# A helical minibinder on a BTB domain-containing protein

The starting design was a minibinder of 64 residues that laid two helices against its target, a BTB domain-containing protein.

The target sequence: MIPNGYLLFEDESLLDSTVAKMNALRKSGQFCDVRLQVCGHELMAHRAVLACCSPYLFEIFNSDIEPHGVSHVTFDDLDPEAVEILLNYAYTAQLKADKELVKDVYTAAKRLKMERVKLHSESTTNDC

The starting binder: HKSRAEITAEIQAGFPLLYRYFARRVEGWARAGGASDDEVERLKRRLGRLLMDLYDLLMRELFN

Computed backbone of the complex, before any changes:
Amino acid sequence: MIPNGYLLFEDESLLDSTVAKMNALRKSGQFCDVRLQVCGHELMAHRAVLACCSPYLFEIFNSDIEPHGVSHVTFDDLDPEAVEILLNYAYTAQLKADKELVKDVYTAAKRLKMERVKLHSESTTNDC
Amino acid sequence: HKSRAEITAEIQAGFPLLYRYFARRVEGWARAGGASDDEVERLKRRLGRLLMDLYDLLMRELFN
Repeated sequence: MIPNGYLLFEDESLLDSTVAKMNALRKSGQFCDVRLQVCGHELMAHRAVLACCSPYLFEIFNSDIEPHGVSHVTFDDLDPEAVEILLNYAYTAQLKADKELVKDVYTAAKRLKMERVKLHSESTTNDC
Repeated sequence: HKSRAEITAEIQAGFPLLYRYFARRVEGWARAGGASDDEVERLKRRLGRLLMDLYDLLMRELFN
């Protein structure tokens, strides 16, 4: 019972479930409005999710003049598996990378200006 | 089994939470990079537009 007449309930479980469902849509290519071309590989995503974690991509989407189209971004110098790992992180907040991929993940995260991943990659390199 | 329509509807129910969550993240990195209050508000408006574009896409699929 709320003494002041308003109920406030922030349902963290609903938020987590919603973001996980968006990741499932990403993996199946549904409702995606970003196409990332990474050294000949194509990765699909949602602009809103990438914008919230990557200032670099946000600036690219901010200059896009096709509001109903698919944004196209190309990276000829990044590892596709490393970018896929960062996409999973953007949607799930979990960063999982094999030891041999950590450097490539760091490189991609730096390119995308994903500061929090840079800190996690440095920790993983030091301990694992 | 969940259909595309069921997944879409569940995401749409979470949209107010999505905006609040994403706006908090955008403000976080913008201020860490030295953004002014005016710039943060501009970025939040652009984020709102990105979310509206996604919502319009999902609604198109529901009515098709």

On the binder's first helix, I11 and L18 rested against target T18 and M22, while F22, V26 and W29 covered a largely hydrophobic surface around target A48, C52 and F58. The second helix ran from target F58, past target R47, to a loop bearing target F31.

Every structure and change in binding here was computed, and none was observed in an experiment. Each candidate carried substitutions in the binder and was compared with the reference, meaning the best design up to that point. Residues belong to the binder unless marked as the target's.

## Charged edges and hydrophobic faces

In predicted binding, the R46K candidate was essentially unchanged. On the second helix, R46 had lain against target F58 and N62, hydrogen bonding to target N62 and the backbone of target F61. Lysine kept the packing and gave up the hydrogen bonds, which suggested that a long, positively charged side chain was enough here. The starting design remained the reference.

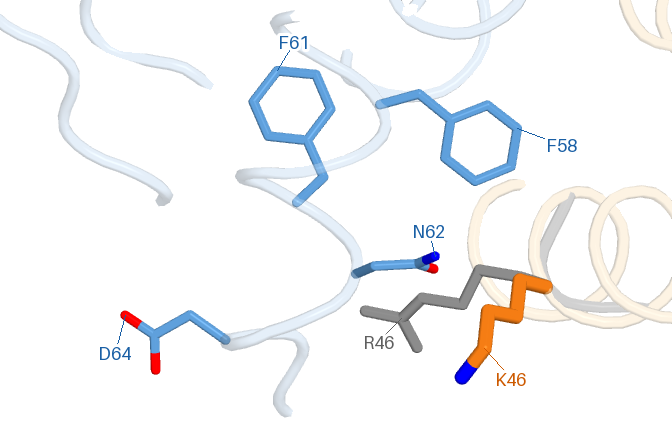
R46K beside target F58, F61 and N62, with the old side chain in gray, the new one in orange and target residues in blue. Only one of the repeated predictions is pictured each time, with dashes for its possible hydrogen bonds; only those that persist from model to model count as bonds in the text.

It seemed from the modelling that L18H/D53V, placed in the reference, was unfavorable to binding. L18 had given target T18 and M22 a hydrophobic partner, and D53 had formed a salt bridge with target R47. Histidine is more polar than leucine and valine cannot pair with a charge, so either could have hurt. The candidate could not be placed reliably on the target, and it was set aside.

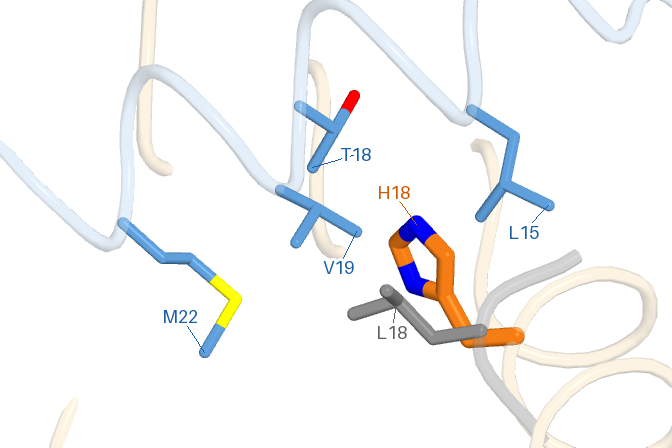
L18H with target L15, T18, V19 and M22.

Against the target, the F22L/L43K form was predicted to perform better than the reference. On the first helix, the smaller L22 still met target A48 and C52, though it lacked the ring's contact with target V49. On the second, K43 leaned on target F58 as leucine had, and added a salt bridge to target E59. Lysine suits such a boundary because its hydrocarbon stem can pack while its tip pairs with an acid. The gain could not be divided between the substitutions, and both entered the new reference.

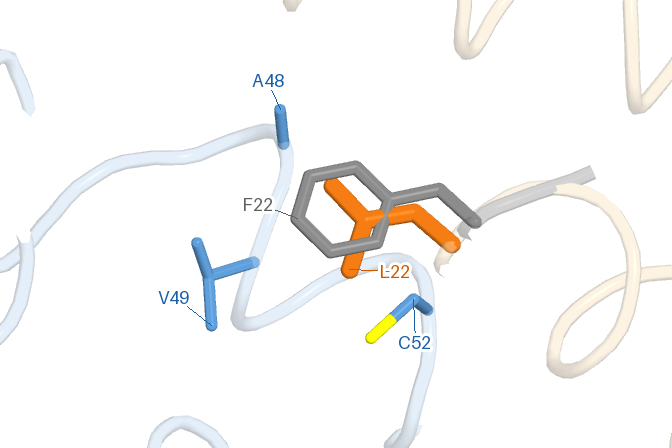
F22L with target A48, V49 and C52.

## Around target C52 and the F31 loop

W29V/E61L versus the reference gave a large predicted advantage to the reference. W29 had hydrogen bonded to the backbone of target A51 and C52 while its rings lay against target P55 and F58. E61, near the binder's C terminus, had touched target F31. Valine has neither tryptophan's reach nor its side-chain donor, a plausible cause of the loss, but no dependable structure emerged and E61L may have contributed.

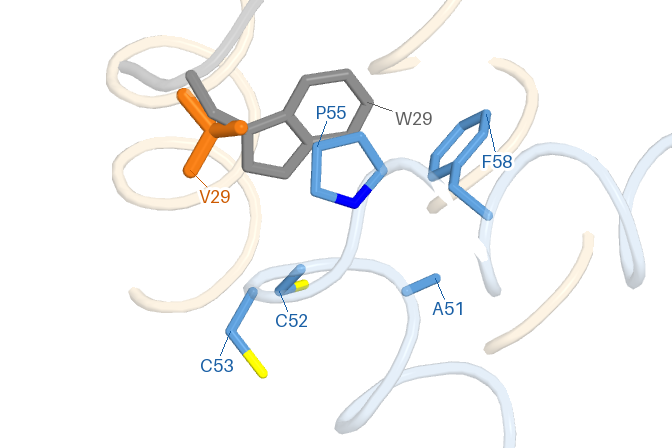
W29V with target A51, C52, P55 and F58.

As for binding, the L18V/W29I candidate was predicted to be severely impaired. Valine shortened the side chain that had reached target T18, and isoleucine removed the ring that had bonded to the target backbone. The new contacts were too uncertain to read. Hydrophobic character alone appeared insufficient at position 29, although a second substitution again clouded the comparison.

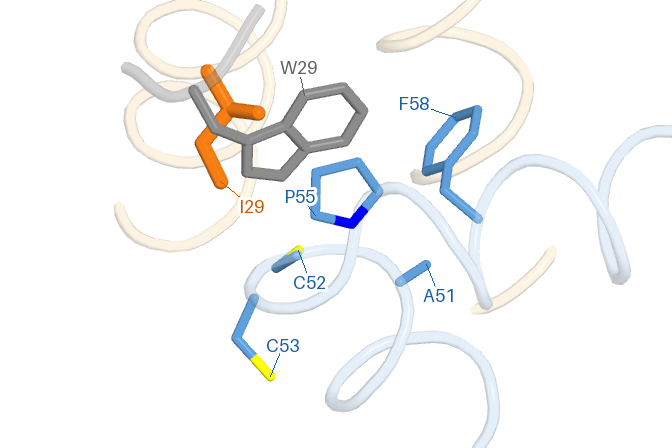
W29I with target A51, C52, P55 and F58.

Placed in the reference, L58V appeared favorable to computed binding. Both leucine and valine at this second-helix position touched target F31, so the local contact did not explain the gain. Elsewhere, Y21 settled against target L14 and D16 and hydrogen bonded to the backbone of target L14, while L17, L18 and L54 lost some packing. The smaller side chain may have let the binder seat itself differently. V58 was carried forward.

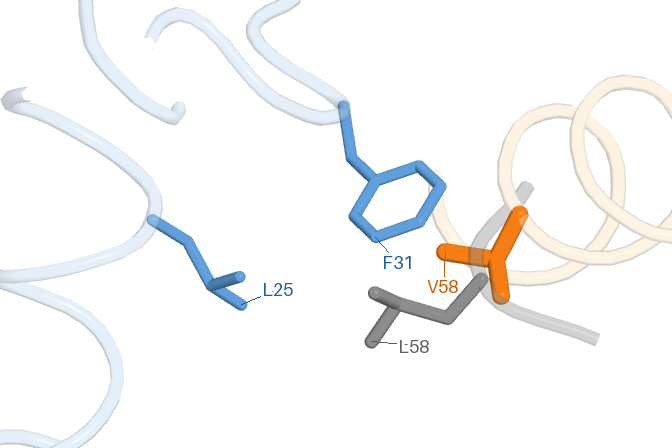
L58V with target L25 and F31.

The W29D form was expected to perform far worse against the target than the reference. Aspartate only grazed target C52 and R116, replacing neither the backbone hydrogen bonds nor the packing on target P55 and F58. The binder shifted, Y21 lost its hydrogen bond, and K43 parted from target E59. Here the damage belonged to position 29 alone, probably because a short, charged group could neither cover this surface nor donate to backbone carbonyls.

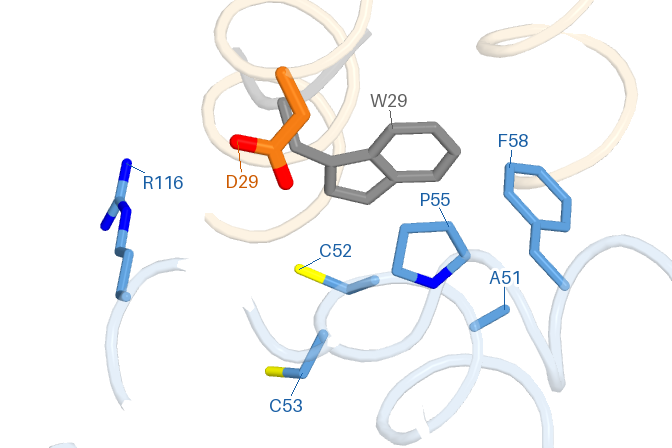
W29D with target A51, C52, P55, F58 and R116.

R25K versus the reference came out as a predicted tie. On the first helix, R25 had spanned target L14 and C52, whereas lysine reached only the latter. Y21 also lost its hold on target L14 and D16, while L17 and L54 regained packing. These peripheral contacts seemed able to trade off at little cost, and R25 stayed.

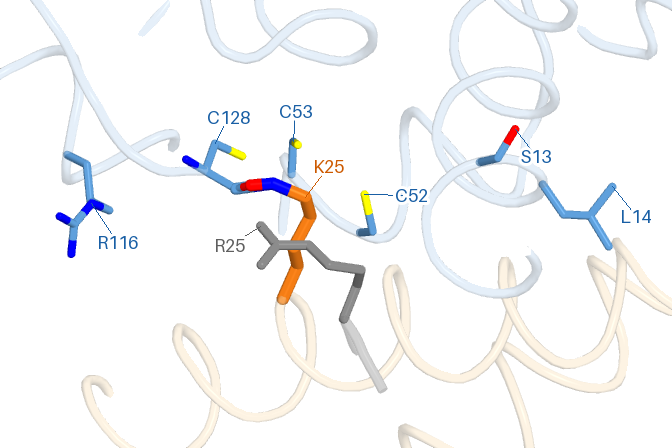
R25K with target L14, C52 and R116.

Binding-wise, the W29Y candidate was modelled as about unchanged. Tyrosine kept a hydrogen bond to the backbone of target A51 and lay against target C52 and P55, though it missed target F58 and the bond to target C52. L47 also came into contact with target C52. An aromatic ring bearing a donor apparently preserved what mattered, but with no gain the reference kept W29.

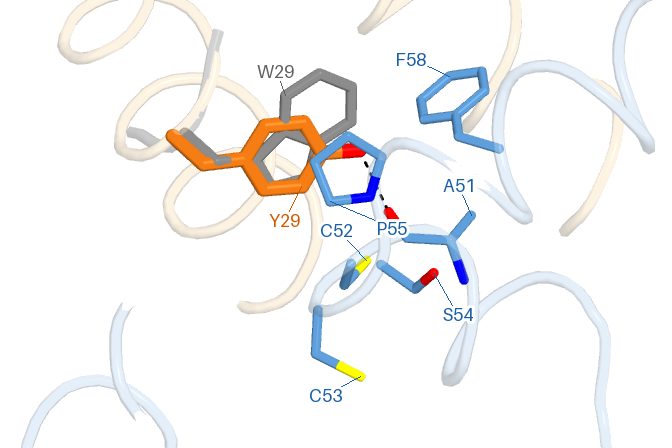
W29Y with target A51, C52, P55 and F58.

## Target T18, M22 and F31

The prediction suggested that G14F, introduced into the reference, favored binding. Glycine on the first helix had made no lasting contact with the target, whereas phenylalanine reached target T18 and M22. In addition, L18 regained target T18 and L22 reached target V49. The ring probably filled vacant space beside methionine, a good partner for aromatics, and replacing glycine may also have steadied the helix. This candidate became the reference.

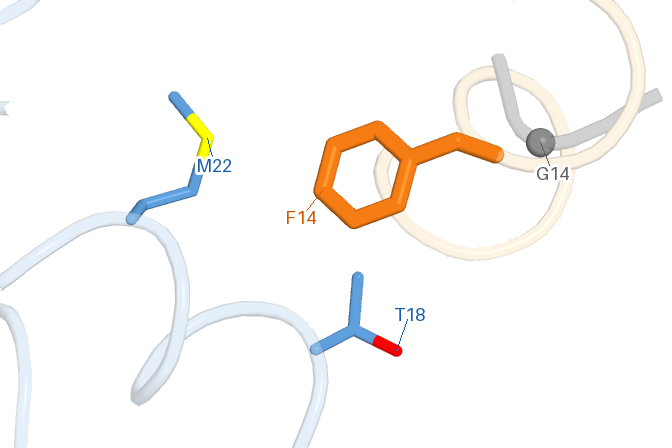
G14F with target T18 and M22.

Against the target, the E61Q form was computed to perform on a par with the reference. Glutamine rested on target F31 just as glutamate had. The two are nearly the same shape, so the contact seemed to depend on the body of the side chain and little on its charge. E61 was retained.

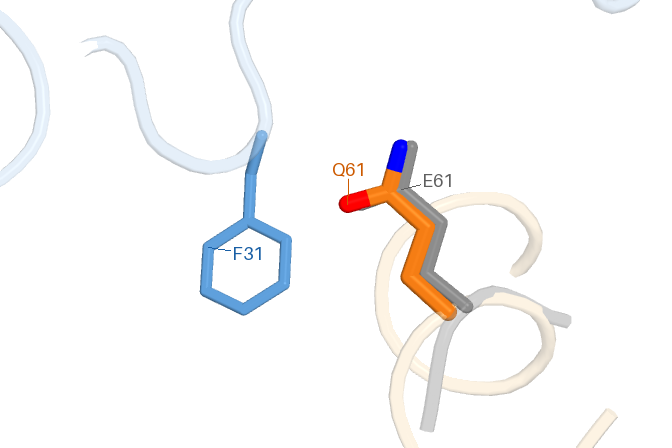
E61Q with target F31.

Between V26E/E61W and the reference, the predicted advantage lay heavily with the reference. V26 had nestled against target C52 and F58, and E61 against target F31. No trustworthy arrangement was found for the candidate. Burying a carboxylate at position 26 would probably be costly, but the bulk of tryptophan at 61 could not be excluded as a cause.

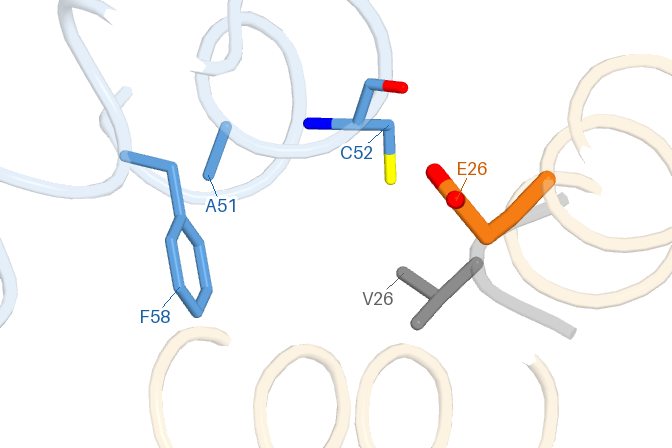
V26E with target A51, C52 and F58.

## The surface from target A48 to F58 and its rim

In modelled binding, the L22I candidate was impaired. Leucine had contacted target A48, V49 and C52. Isoleucine missed target V49, and L50 on the other helix lost target A48. Leucine itself had lacked the target V49 contact in an earlier reference, so that loss may not have been the whole story. With size unchanged, branching close to the backbone was the likely misfit, and L22 stayed.

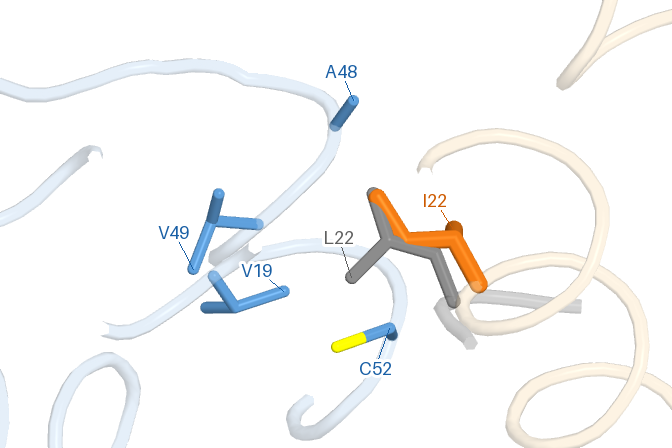
L22I with target V19, A48, V49 and C52.

It seemed that R46Y, set into the reference, was unfavorable to predicted binding. Tyrosine kept arginine's contacts with target F58 and N62, and added packing and a backbone hydrogen bond at target F61. Meanwhile, L50 lost target F61 and L22 lost target V49. Since lysine had been tolerated, this position may have preferred a flexible, positive side chain, with the ring making its contacts at the expense of others.

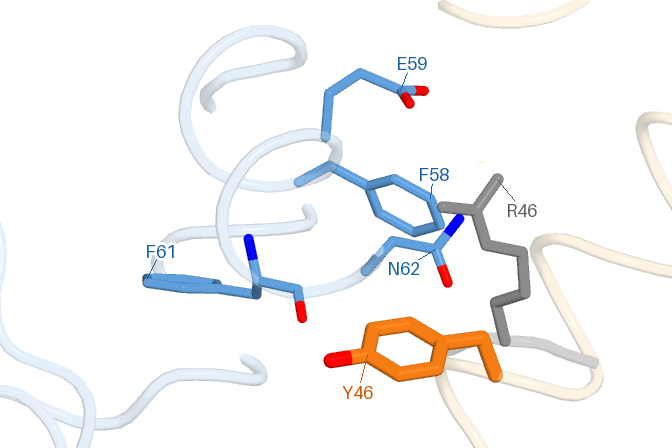
R46Y with target F58, E59, F61 and N62.

On the target, the Y21V/W29F form was predicted to do worse than the reference. V21 kept tyrosine's contact with target V19 but exchanged target D16 for target L15. F29, lacking a donor, lost the backbone hydrogen bonds and moved from target P55 and F58 to target C52, C53 and R116. The K43 salt bridge also disappeared. The contrast with W29Y pointed to the missing donor, although Y21V could have shared the blame.

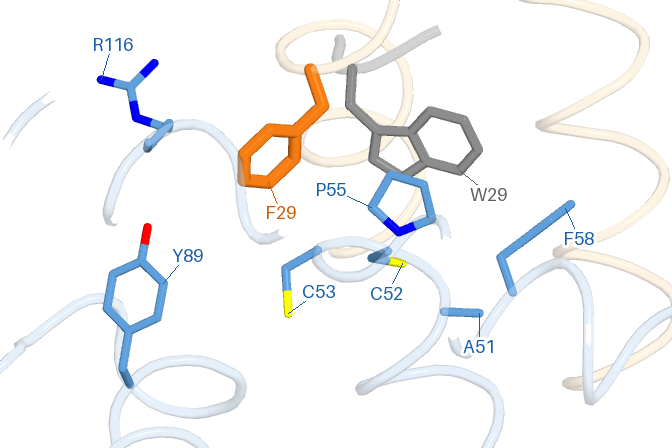
W29F with target C52, C53, P55, F58 and R116.

V26L/D53N versus the reference was a tie in computed binding. Leucine covered target C52 and F58 as valine had, while asparagine gave up the salt bridge and merely brushed target R47. W29 also lost its bond to target A51. Either these changes mattered little, or the larger hydrophobe offset the polar losses. Neither substitution was kept.

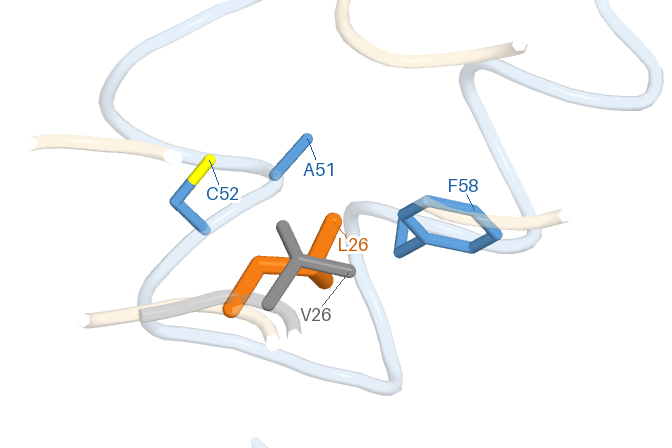
V26L with target A51, C52 and F58.

For binding, the Y21V/K43Y candidate was predicted to be roughly unchanged. This time V21 held target D16 and lost target V19. Y43 stayed against target F58 without lysine's salt bridge to target E59, and R25 gained a hydrogen bond to the backbone of target L14. Neither the ring at 21 nor the charge at 43 looked indispensable, which cast further suspicion on W29F in the earlier pair. The reference stood.

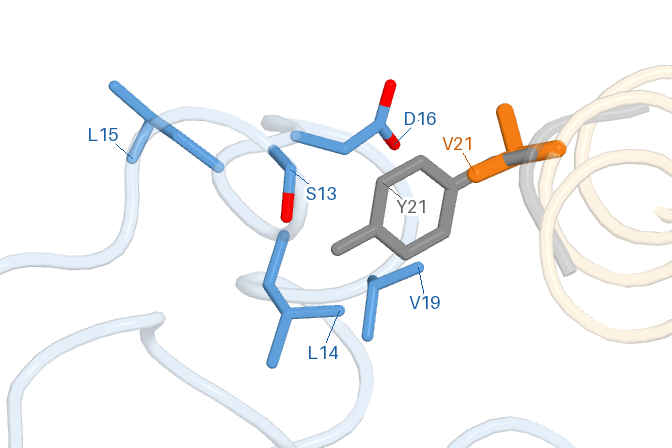
Y21V with target L14, L15, D16 and V19.

## The interface as a whole

The best design of the series carried G14F/F22L/L43K/L58V. It was predicted to bind far better than the starting design, and its interface was modelled with confidence.

Its sequence: HKSRAEITAEIQAFFPLLYRYLARRVEGWARAGGASDDEVERKKRRLGRLLMDLYDLVMRELFN

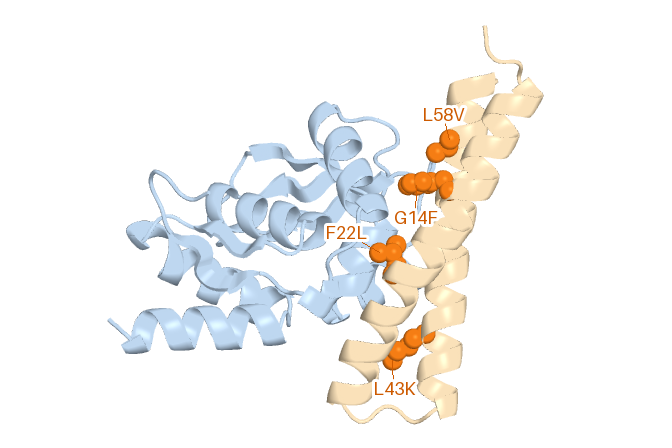
The whole final complex, with the target in pale blue, the binder in pale orange and side chains that differ from the start as orange spheres.

The predictions most clearly favored an aromatic hydrogen-bond donor at binder position 29, either tryptophan or tyrosine, reaching the backbone around target A51. Along the rest of the first helix they favored well-fitted hydrophobes: phenylalanine at 14 and leucine at 18 against target T18 and M22, leucine at 22 against target A48, V49 and C52, and valine or perhaps leucine at 26 against target C52 and F58. The evidence for 18 and 26 came only from paired substitutions.

On the second helix, they favored valine over leucine at 58 beside target F31, and arginine or lysine at 46. Lysine at 43 and aspartate at 53 complemented target E59 and R47, though candidates lacking either salt bridge could still tie. Position 61 accepted glutamate or glutamine.

The predictions argued against aspartate at 29, isoleucine at 22 and tyrosine at 46. Less directly, they also discouraged hydrophobes without a donor at 29, and polar or charged groups at the hydrophobic positions 18 and 26.